# A minibinder on the strands of a family 38 glycosyl hydrolase domain

The binder covered an exposed strand edge and an adjoining hydrophobic patch on the target, a bacterial protein containing a glycosyl hydrolase family 38 C-terminal beta sandwich domain. Every structure and binding effect here was a computational call, drawn from a model of the interface and never measured.

Target sequence: MVPPKIFQTTRHDMGKLPEEVSFFSITPSNLVMSALKKAEDRDSYILRVYNPTDGPIRGNVHVYSEIRKAYVINLNEERQKEIAVDGGHNVHFDVGSNKIETLELIF

Starting 69-residue binder: SAARRARNQRDRRFGRPLAPLMLRTFAKRNGLDPKTLRPEVIQDANGRYYVAIIDKQGRILRKIYLFPQ

Structure prediction before any mutation:
């Protein structure tokens, strides 16, 4: 059915597309997200980031939703240290040349 | 490609469990009642999945991809 003509105005942003955002953003862009998974024994998410470059990188993971806690974990999903959450949405981490870093995020 | 298909499957797989969190964040940031919104996992023309935040009129208010690009 054709909608009523009276609702067609130029101020209503007719034709405006909804904004697109990303839930995760990893910077700088030369870092490679190599895995995302749900933790096996707890309600959290695990993110693996690979540095393919010849030098160490200080990375950041930005998340659309607020992060309650973040950890560096090992390959057995054991927490090695807690990482500060910067402003509720950013986690800073270091990753060496040709290394991975594994992060656990709790929302 | 295999890499593209794996990315699309990951985005679909994790979009559903993250959708409630995405919706609550969107509602809070925009001063909206989350009960007036619903999330839906939708595939775009390029085969990538996103979570749409949809109002009671069926309008998509926000598209949330798991990762950029």
């Amino acid at each position: 059915m054709v909608p009523p003509k009276i609702f067609q105005t130029t101020r209503h942003d007719m034709g405006k597309l909804p904004e697109e955002v990303s839930f995760f953003s990893i910077t700088p862009s030369n870092l490679v997200m190599s895995a995302l998974k749900k933790a096996e024994d707890r309600d959290s998410y695990i993110l693996r980031v690979y540095n393919p470059t010849d030098g160490p990188i200080r990375g950041n993971v930005h998340v659309y939703s607020e992060i309650r806690k973040a950890y560096v974990i090992n390959l057995n999903e054991e927490r090695q240290k807690e990482i500060a959450v910067d402003g509720g949405h950013n986690v800073h981490f270091d990753v060496g040349s040709n290394k991975i870093e594994t992060l656990e995020l709790i929302f | 490609s295999a890499a593209r298909r794996a990315r699309n499957q990951r985005d679909r797989r994790f979009g559903r469990p993250l959708a409630p969190l995405m919706l609550r964040t969107f509602a809070k940031r925009n001063g909206l009642d989350p009960k007036t919104l619903r999330p839906e996992v939708i595939q775009d023309a390029n085969g990538r999945y996103y979570v749409a935040i949809i109002d009671k009129q069926g309008r998509i208010l926000r598209k949330i991809y798991l990762f950029p690009q």

The binder's third strand paired with the target's backbone from Glu19 to Phe24. Its first helix lay across the target's Phe23, Tyr45 and Phe107, and its tail reached the target's Phe24, Met33, Leu36 and Leu47. Each round edited the best binder so far, the parent sequence.

## The tail and the strand edge

Round 1 changed Phe26 to Leu and Phe67 to Val, and the predicted interaction benefited. Position 26 only grazed the target's Tyr64 either way. Val67 kept the target's Met33 but gave up Phe24, Leu36 and Leu47, so the contacts did not explain the gain. Both edits entered the parent sequence.

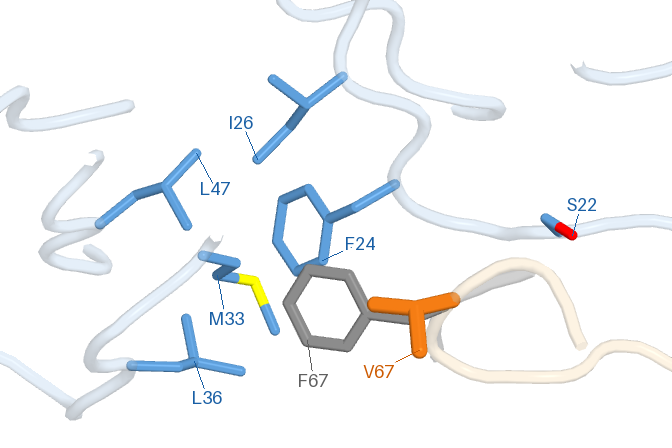
Phe67 to Val near the target's Phe24, Met33, Leu36 and Leu47, with the old side chain gray, the new one orange and target residues blue. Throughout, dashed lines are the polar contacts of just the one model drawn; the text goes by what most predictions agree on, which may be fewer bonds.

In round 2, Leu66 to Phe severely impaired modelled binding. The ring added the target's Met33 to leucine's partners, Phe24 and Leu36, but the backbone hydrogen bond to Phe24 disappeared and the binder shifted. In this setting, the extra bulk may have disturbed the end of the strand pairing.

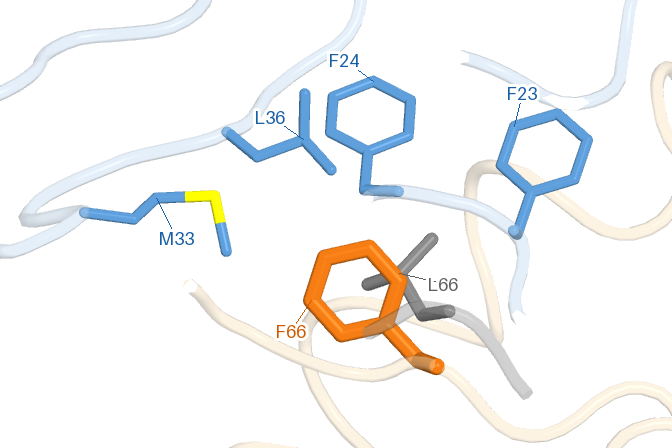
Leu66 to Phe beside the target's Phe23, Phe24, Met33 and Leu36.

With Arg62 to Trp and Leu66 to Met in round 3, predicted recognition deteriorated sharply. On the third strand, Trp62 exchanged a salt bridge with the target's Glu19 for a hydrogen bond and let go of Val21. Met66 lost the target's Leu36 and the backbone bond to Phe24. Either loss could have been responsible.

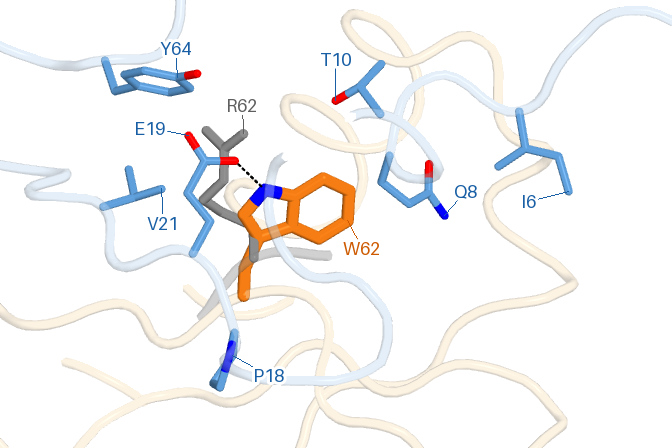
Arg62 to Trp near the target's Pro18, Glu19 and Val21.

## The helix face and its surroundings

Round 4 grafted Pro17 to Arg onto the parent sequence and improved its computed grip. Proline had scarcely reached the target's Tyr45, whereas arginine lay against both Tyr45 and Lys38, despite sharing the lysine's charge. Longer reach probably helped, as might removing a proline from the helix. Arg17 was carried forward.

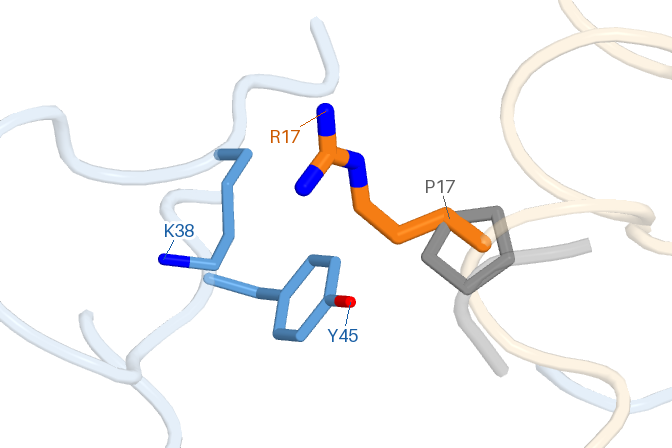
Pro17 to Arg beside the target's Lys38 and Tyr45.

Round 5 combined Leu21 to Ile, Leu26 to Glu and Leu66 to Phe, leaving the predicted interaction essentially unaffected. Ile21 kept the target's Phe107 but lost Phe23 and Ser65, while Glu26 hydrogen-bonded to Tyr64. This time Phe66 rested against the target's Phe23 and preserved the backbone bond to Phe24, so its effect seemed to depend on context. The parent sequence stayed.

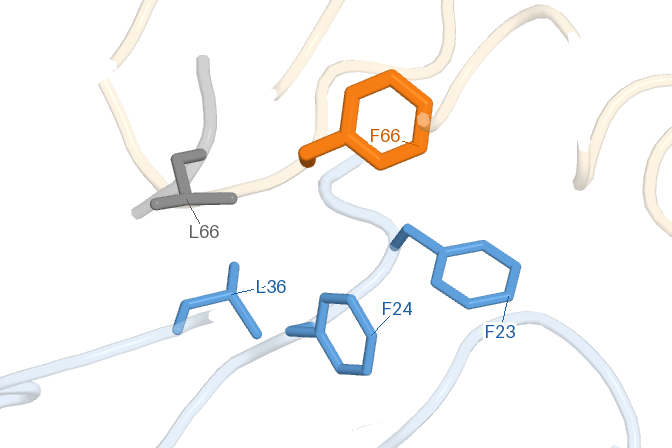
Leu66 to Phe among the target's Phe23, Phe24 and Leu36.

Swapped in for round 6, Arg29 to Tyr and Leu66 to Met hardly altered modelled binding and were not kept. At the helix end, Tyr29 traded a hydrogen bond to the target's Tyr64 backbone for one to His89. Met66 retained the target's Leu36 and the Phe24 backbone bond, and added Phe23. Methionine could apparently fit with the pairing intact.

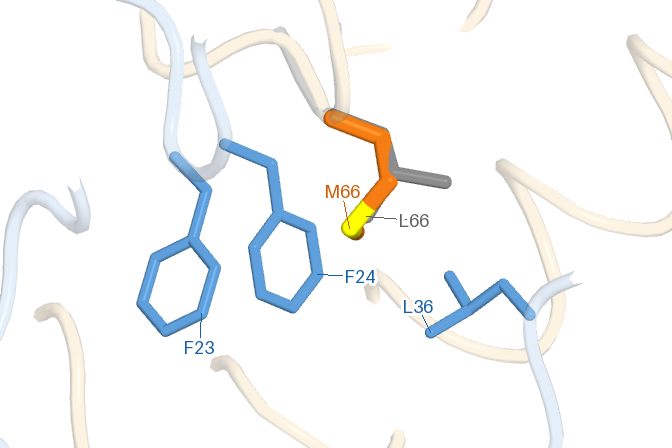
Leu66 to Met among the target's Phe23, Phe24 and Leu36.

After Arg17 to Lys and Asn30 to Phe in round 7, predicted recognition continued much as before. Lys17 still met the target's Lys38, though no longer Tyr45, and Phe30 found no lasting partner. This suggested that another long side chain could serve at 17, but neither edit was adopted.

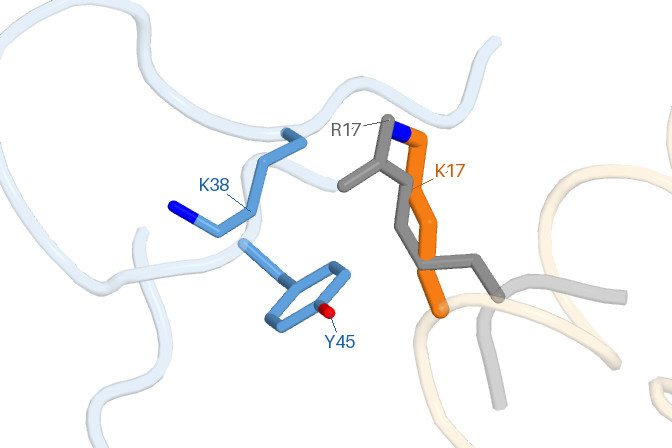
Arg17 to Lys beside the target's Lys38 and Tyr45.

Round 8, Leu21 to Trp, loosened the computed grip. The indole kept the target's Phe23, Ser65 and Phe107, added Phe24 and Tyr45, and hydrogen-bonded to Ser65. However, the binder's Phe14 lost the target's Lys37 and Tyr45, and Arg17 lost Lys38. The large ring seemed to gain its contacts at its neighbours' expense.

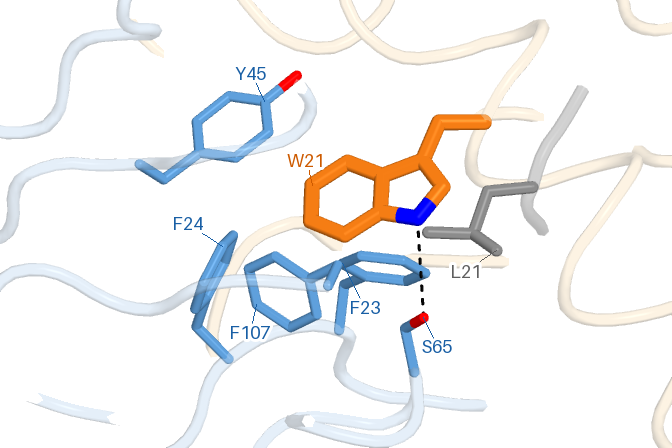
Leu21 to Trp among the target's Phe23, Phe24, Tyr45, Ser65 and Phe107.

## The hydrophobic contacts and the periphery

Round 9 brought Arg5 to Glu, Leu66 to Pro and Val67 to Phe, and the predicted interaction suffered badly. Position 5 stayed clear of the target, and Phe67 reached the target's Phe24 as well as Met33. Pro66 kept a backbone bond to Phe24 but lost side-chain contact with it and Leu36. The short, rigid proline was a plausible culprit, though it was not tested alone.

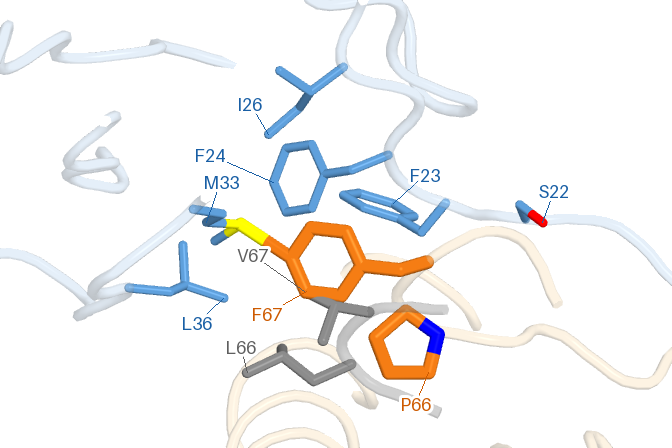
Val67 to Phe and Leu66 to Pro near the target's Phe23, Phe24, Met33 and Leu36.

In round 10, Leu32 to Lys made no appreciable difference to modelled binding and was left out. Neither side chain at this loop position engaged the target steadily, which fitted its tolerance of a new charge.

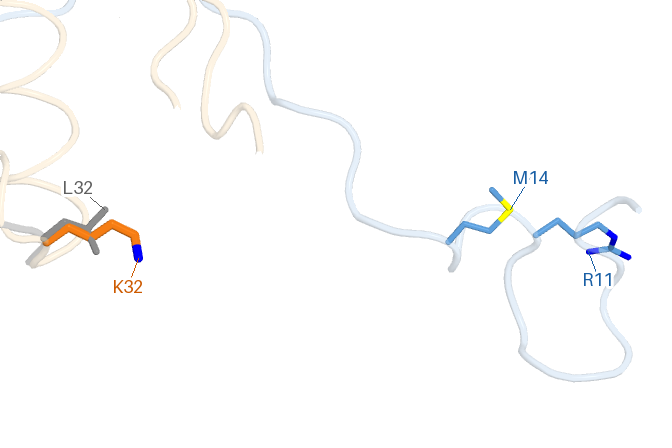
Leu32 to Lys, with the target's Arg11 and Met14.

With Ile64 to Asn in round 11, predicted recognition deteriorated greatly. On the pairing strand, isoleucine had nestled among the target's Val21, Phe23 and Tyr64. Asparagine lost Tyr64, the binder shifted, and its helix gave up several contacts. A polar amide probably suited both this greasy site and the strand conformation less well.

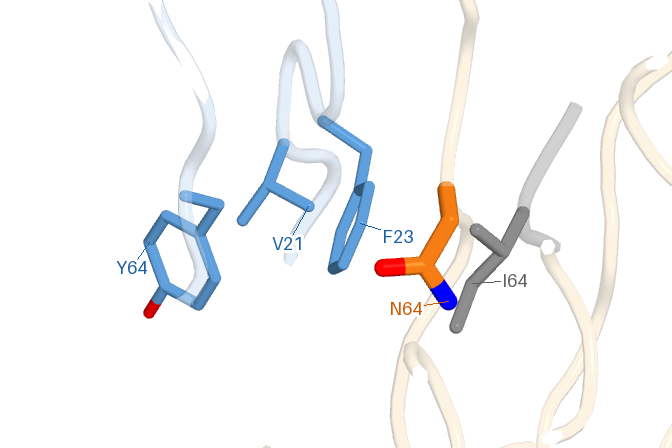
Ile64 to Asn among the target's Val21, Phe23 and Tyr64.

Round 12 paired Leu18 to Ile with Leu32 to Glu and greatly weakened the computed grip. Ile18 still touched the target's Phe23 and Tyr45, and Glu32 had no steady partner, although the binder's Arg17 lost Tyr45. So small a change hardly explained the drop. Isoleucine's beta branch may have sat awkwardly in the helix, but the new charge could not be excluded.

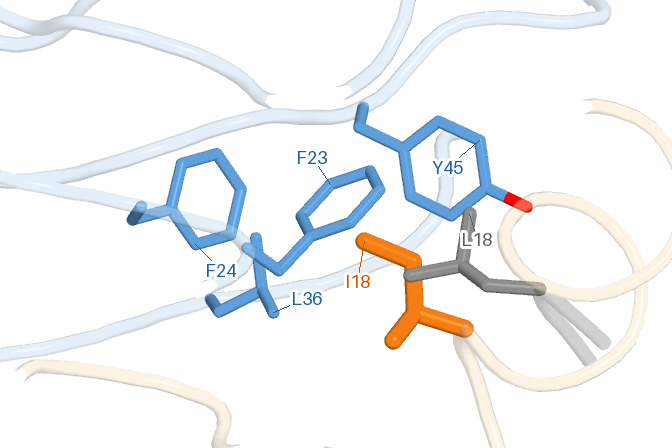
Leu18 to Ile near the target's Phe23, Phe24, Leu36 and Tyr45.

Round 13 made Leu26 to Phe, Arg29 to Asn and Val67 to Phe, and the predicted interaction benefited. Phe67 again filled the patch formed by the target's Phe24, Met33, Leu36 and Leu47. Phe26 and Asn29 only brushed the target's Tyr64, whose hydrogen bond with Arg29 was gone. Fuller hydrophobic burial was an attractive explanation, but round 1 had gained while removing that same ring, so credit remained uncertain. All three edits entered the parent sequence.

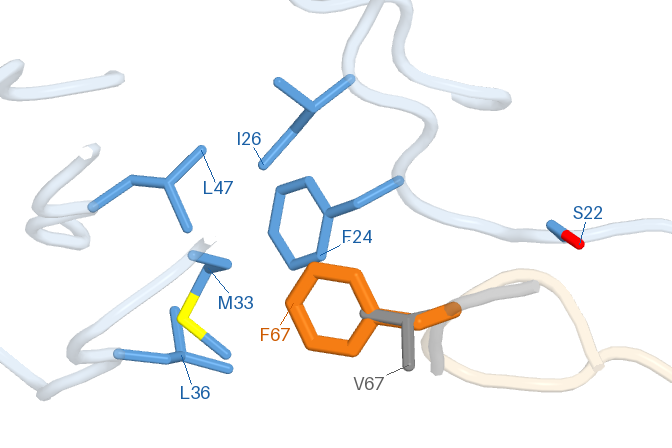
Val67 to Phe among the target's Phe24, Met33, Leu36 and Leu47.

## The helix over Phe23 and Tyr45 of the target

In round 14, Leu18 to Val with Leu21 to Asn impaired modelled binding. Val18 kept the target's Phe23 but exchanged Tyr45 for Phe107. Asn21 made a backbone hydrogen bond with the target's Ser65 in place of leucine's hydrophobic contacts, and the binder shifted. Together, the smaller and more polar residues probably covered this aromatic surface less well.

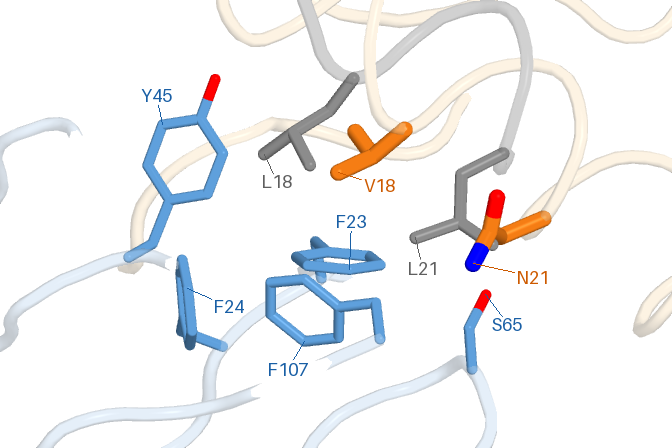
Leu18 to Val and Leu21 to Asn near the target's Phe23, Tyr45, Ser65 and Phe107.

With Leu18 to Ile, Leu21 to Met and Leu61 to Phe in round 15, predicted recognition deteriorated. Ile18 lost the target's Tyr45, which Met21 picked up, while position 61 remained marginal beside the target's Pro18 and Glu19. The binder's Phe14 also left the target's Lys38. Suspicion fell on Ile18 again, without isolating it.

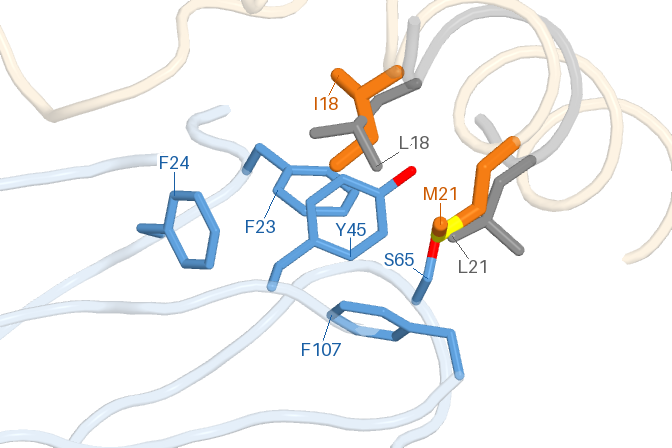
Leu21 to Met and Leu18 to Ile near the target's Phe23, Tyr45, Ser65 and Phe107.

Round 16 introduced Gln9 to Glu, Phe14 to Val and Ala45 to Ser, leaving the computed grip about the same. Binder positions 9 and 45 had no steady partners. Val14 held the target's Leu36 and Tyr45 while releasing Lys37 and Lys38, and the binder's Leu18 gained the target's Phe24 and Phe107, perhaps compensating. The parent sequence was retained.

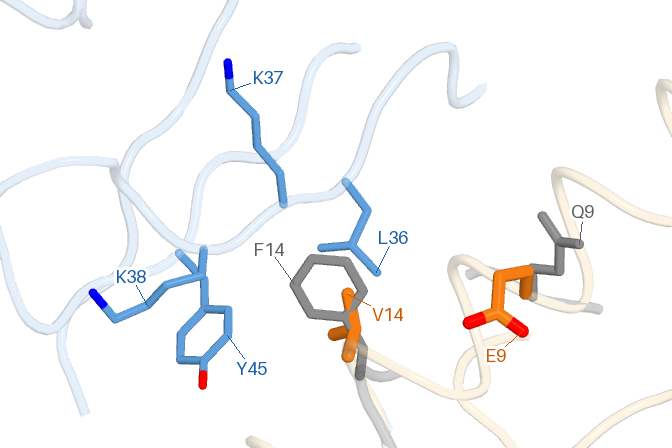
Phe14 to Val and Gln9 to Glu, with the target's Leu36, Lys37, Lys38 and Tyr45.

## The flanks of the strand pairing

In round 17, Arg10 to Tyr and Met22 to Gln made the predicted interaction suffer. Tyr10 kept contact with the target's Leu36 and added a hydrogen bond to its backbone, while Gln22 still met Phe23. The contacts offered no clear cause, though an amide may have been a poorer partner for that ring than methionine.

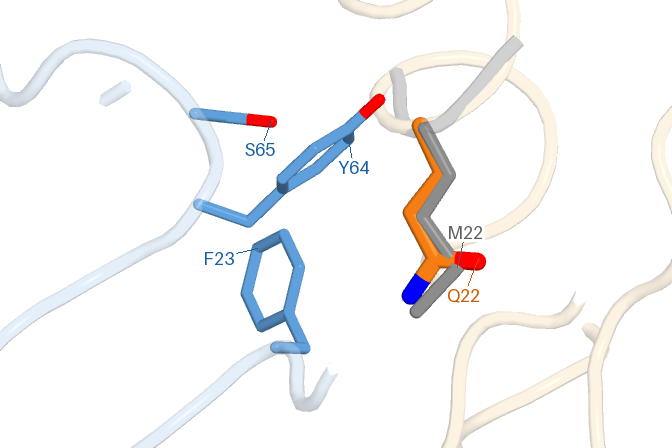
Met22 to Gln near the target's Phe23, Tyr64 and Ser65.

Round 18 swapped in Arg17 to Ser, Leu18 to Lys and Tyr65 to Trp, impairing modelled binding. Ser17 hydrogen-bonded to the target's Tyr45 but lost Lys38, and Lys18 left Phe23 for a salt bridge with Asp43. Trp65 preserved the strand pairing and hydrogen-bonded to the target's Glu20. The new polar bonds apparently did not repay the lost packing.

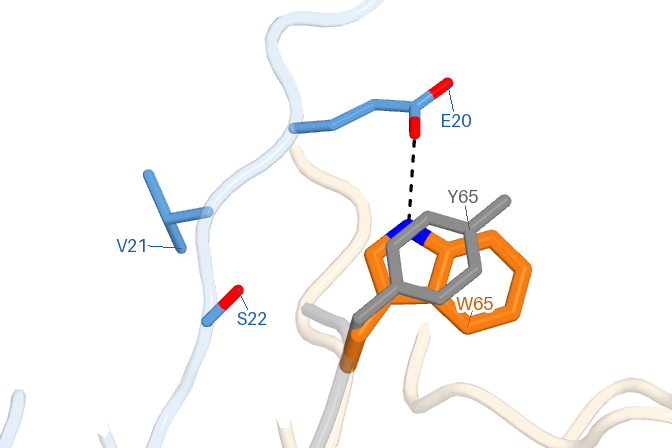
Tyr65 to Trp beside the target's Glu20, Val21 and Ser22.

With Met22 to Phe, Ile60 to Trp and Pro68 to Thr in round 19, predicted recognition deteriorated. The larger rings at 22 and 60 merely kept the existing contacts with the target's Phe23 and Pro18, respectively. Thr68 only skimmed the target's Ser22 and Ser25, where proline had rested. A looser tail was one possible cause.

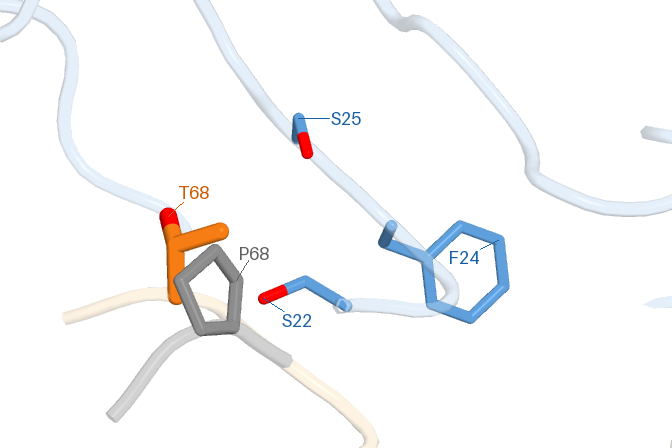
Pro68 to Thr near the target's Ser22, Phe24 and Ser25.

## The complex as a whole

The best design came from round 13, with a confidently modelled interface and much better predicted binding than the start. Because Phe26 and Phe67 had been restored, it differed only by Pro17 to Arg and Arg29 to Asn.

Final binder: SAARRARNQRDRRFGRRLAPLMLRTFAKNNGLDPKTLRPEVIQDANGRYYVAIIDKQGRILRKIYLFPQ

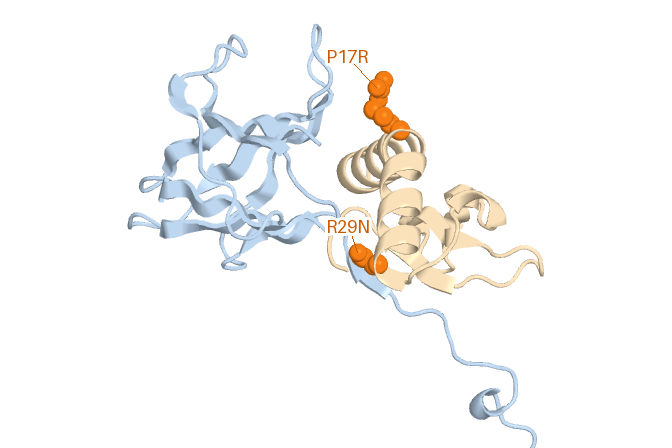
The whole final complex, with the target pale blue, the binder pale orange and side chains that differ from the start as orange spheres.

## What this target wants

The predictions favored a binder whose residues 63 to 66 paired with the target's Glu19 to Phe24 backbone. Hydrophobic Ile64 suited the target's Val21, Phe23 and Tyr64, and Leu66 was the most dependable choice against Phe24 and Leu36. The binder's Arg62 supplied a salt bridge to the target's Glu19, and Phe67 and Pro68 seated the tail, although valine was workable at 67.

On the helix, the predictions favored leucines at 18 and 21, with Met22, over the target's Phe23 and neighbouring aromatics. Position 17 did best with a long side chain reaching the target's Lys38, while 14 accepted a large or small hydrophobic residue.

The clearest things to avoid were asparagine at 64, tryptophan at 21 and edits at 66 that broke the backbone pairing. Every replacement of Leu18 also accompanied weaker predicted binding, though always alongside other edits. Extra contacts or hydrogen bonds seldom helped the predictions when they displaced existing packing.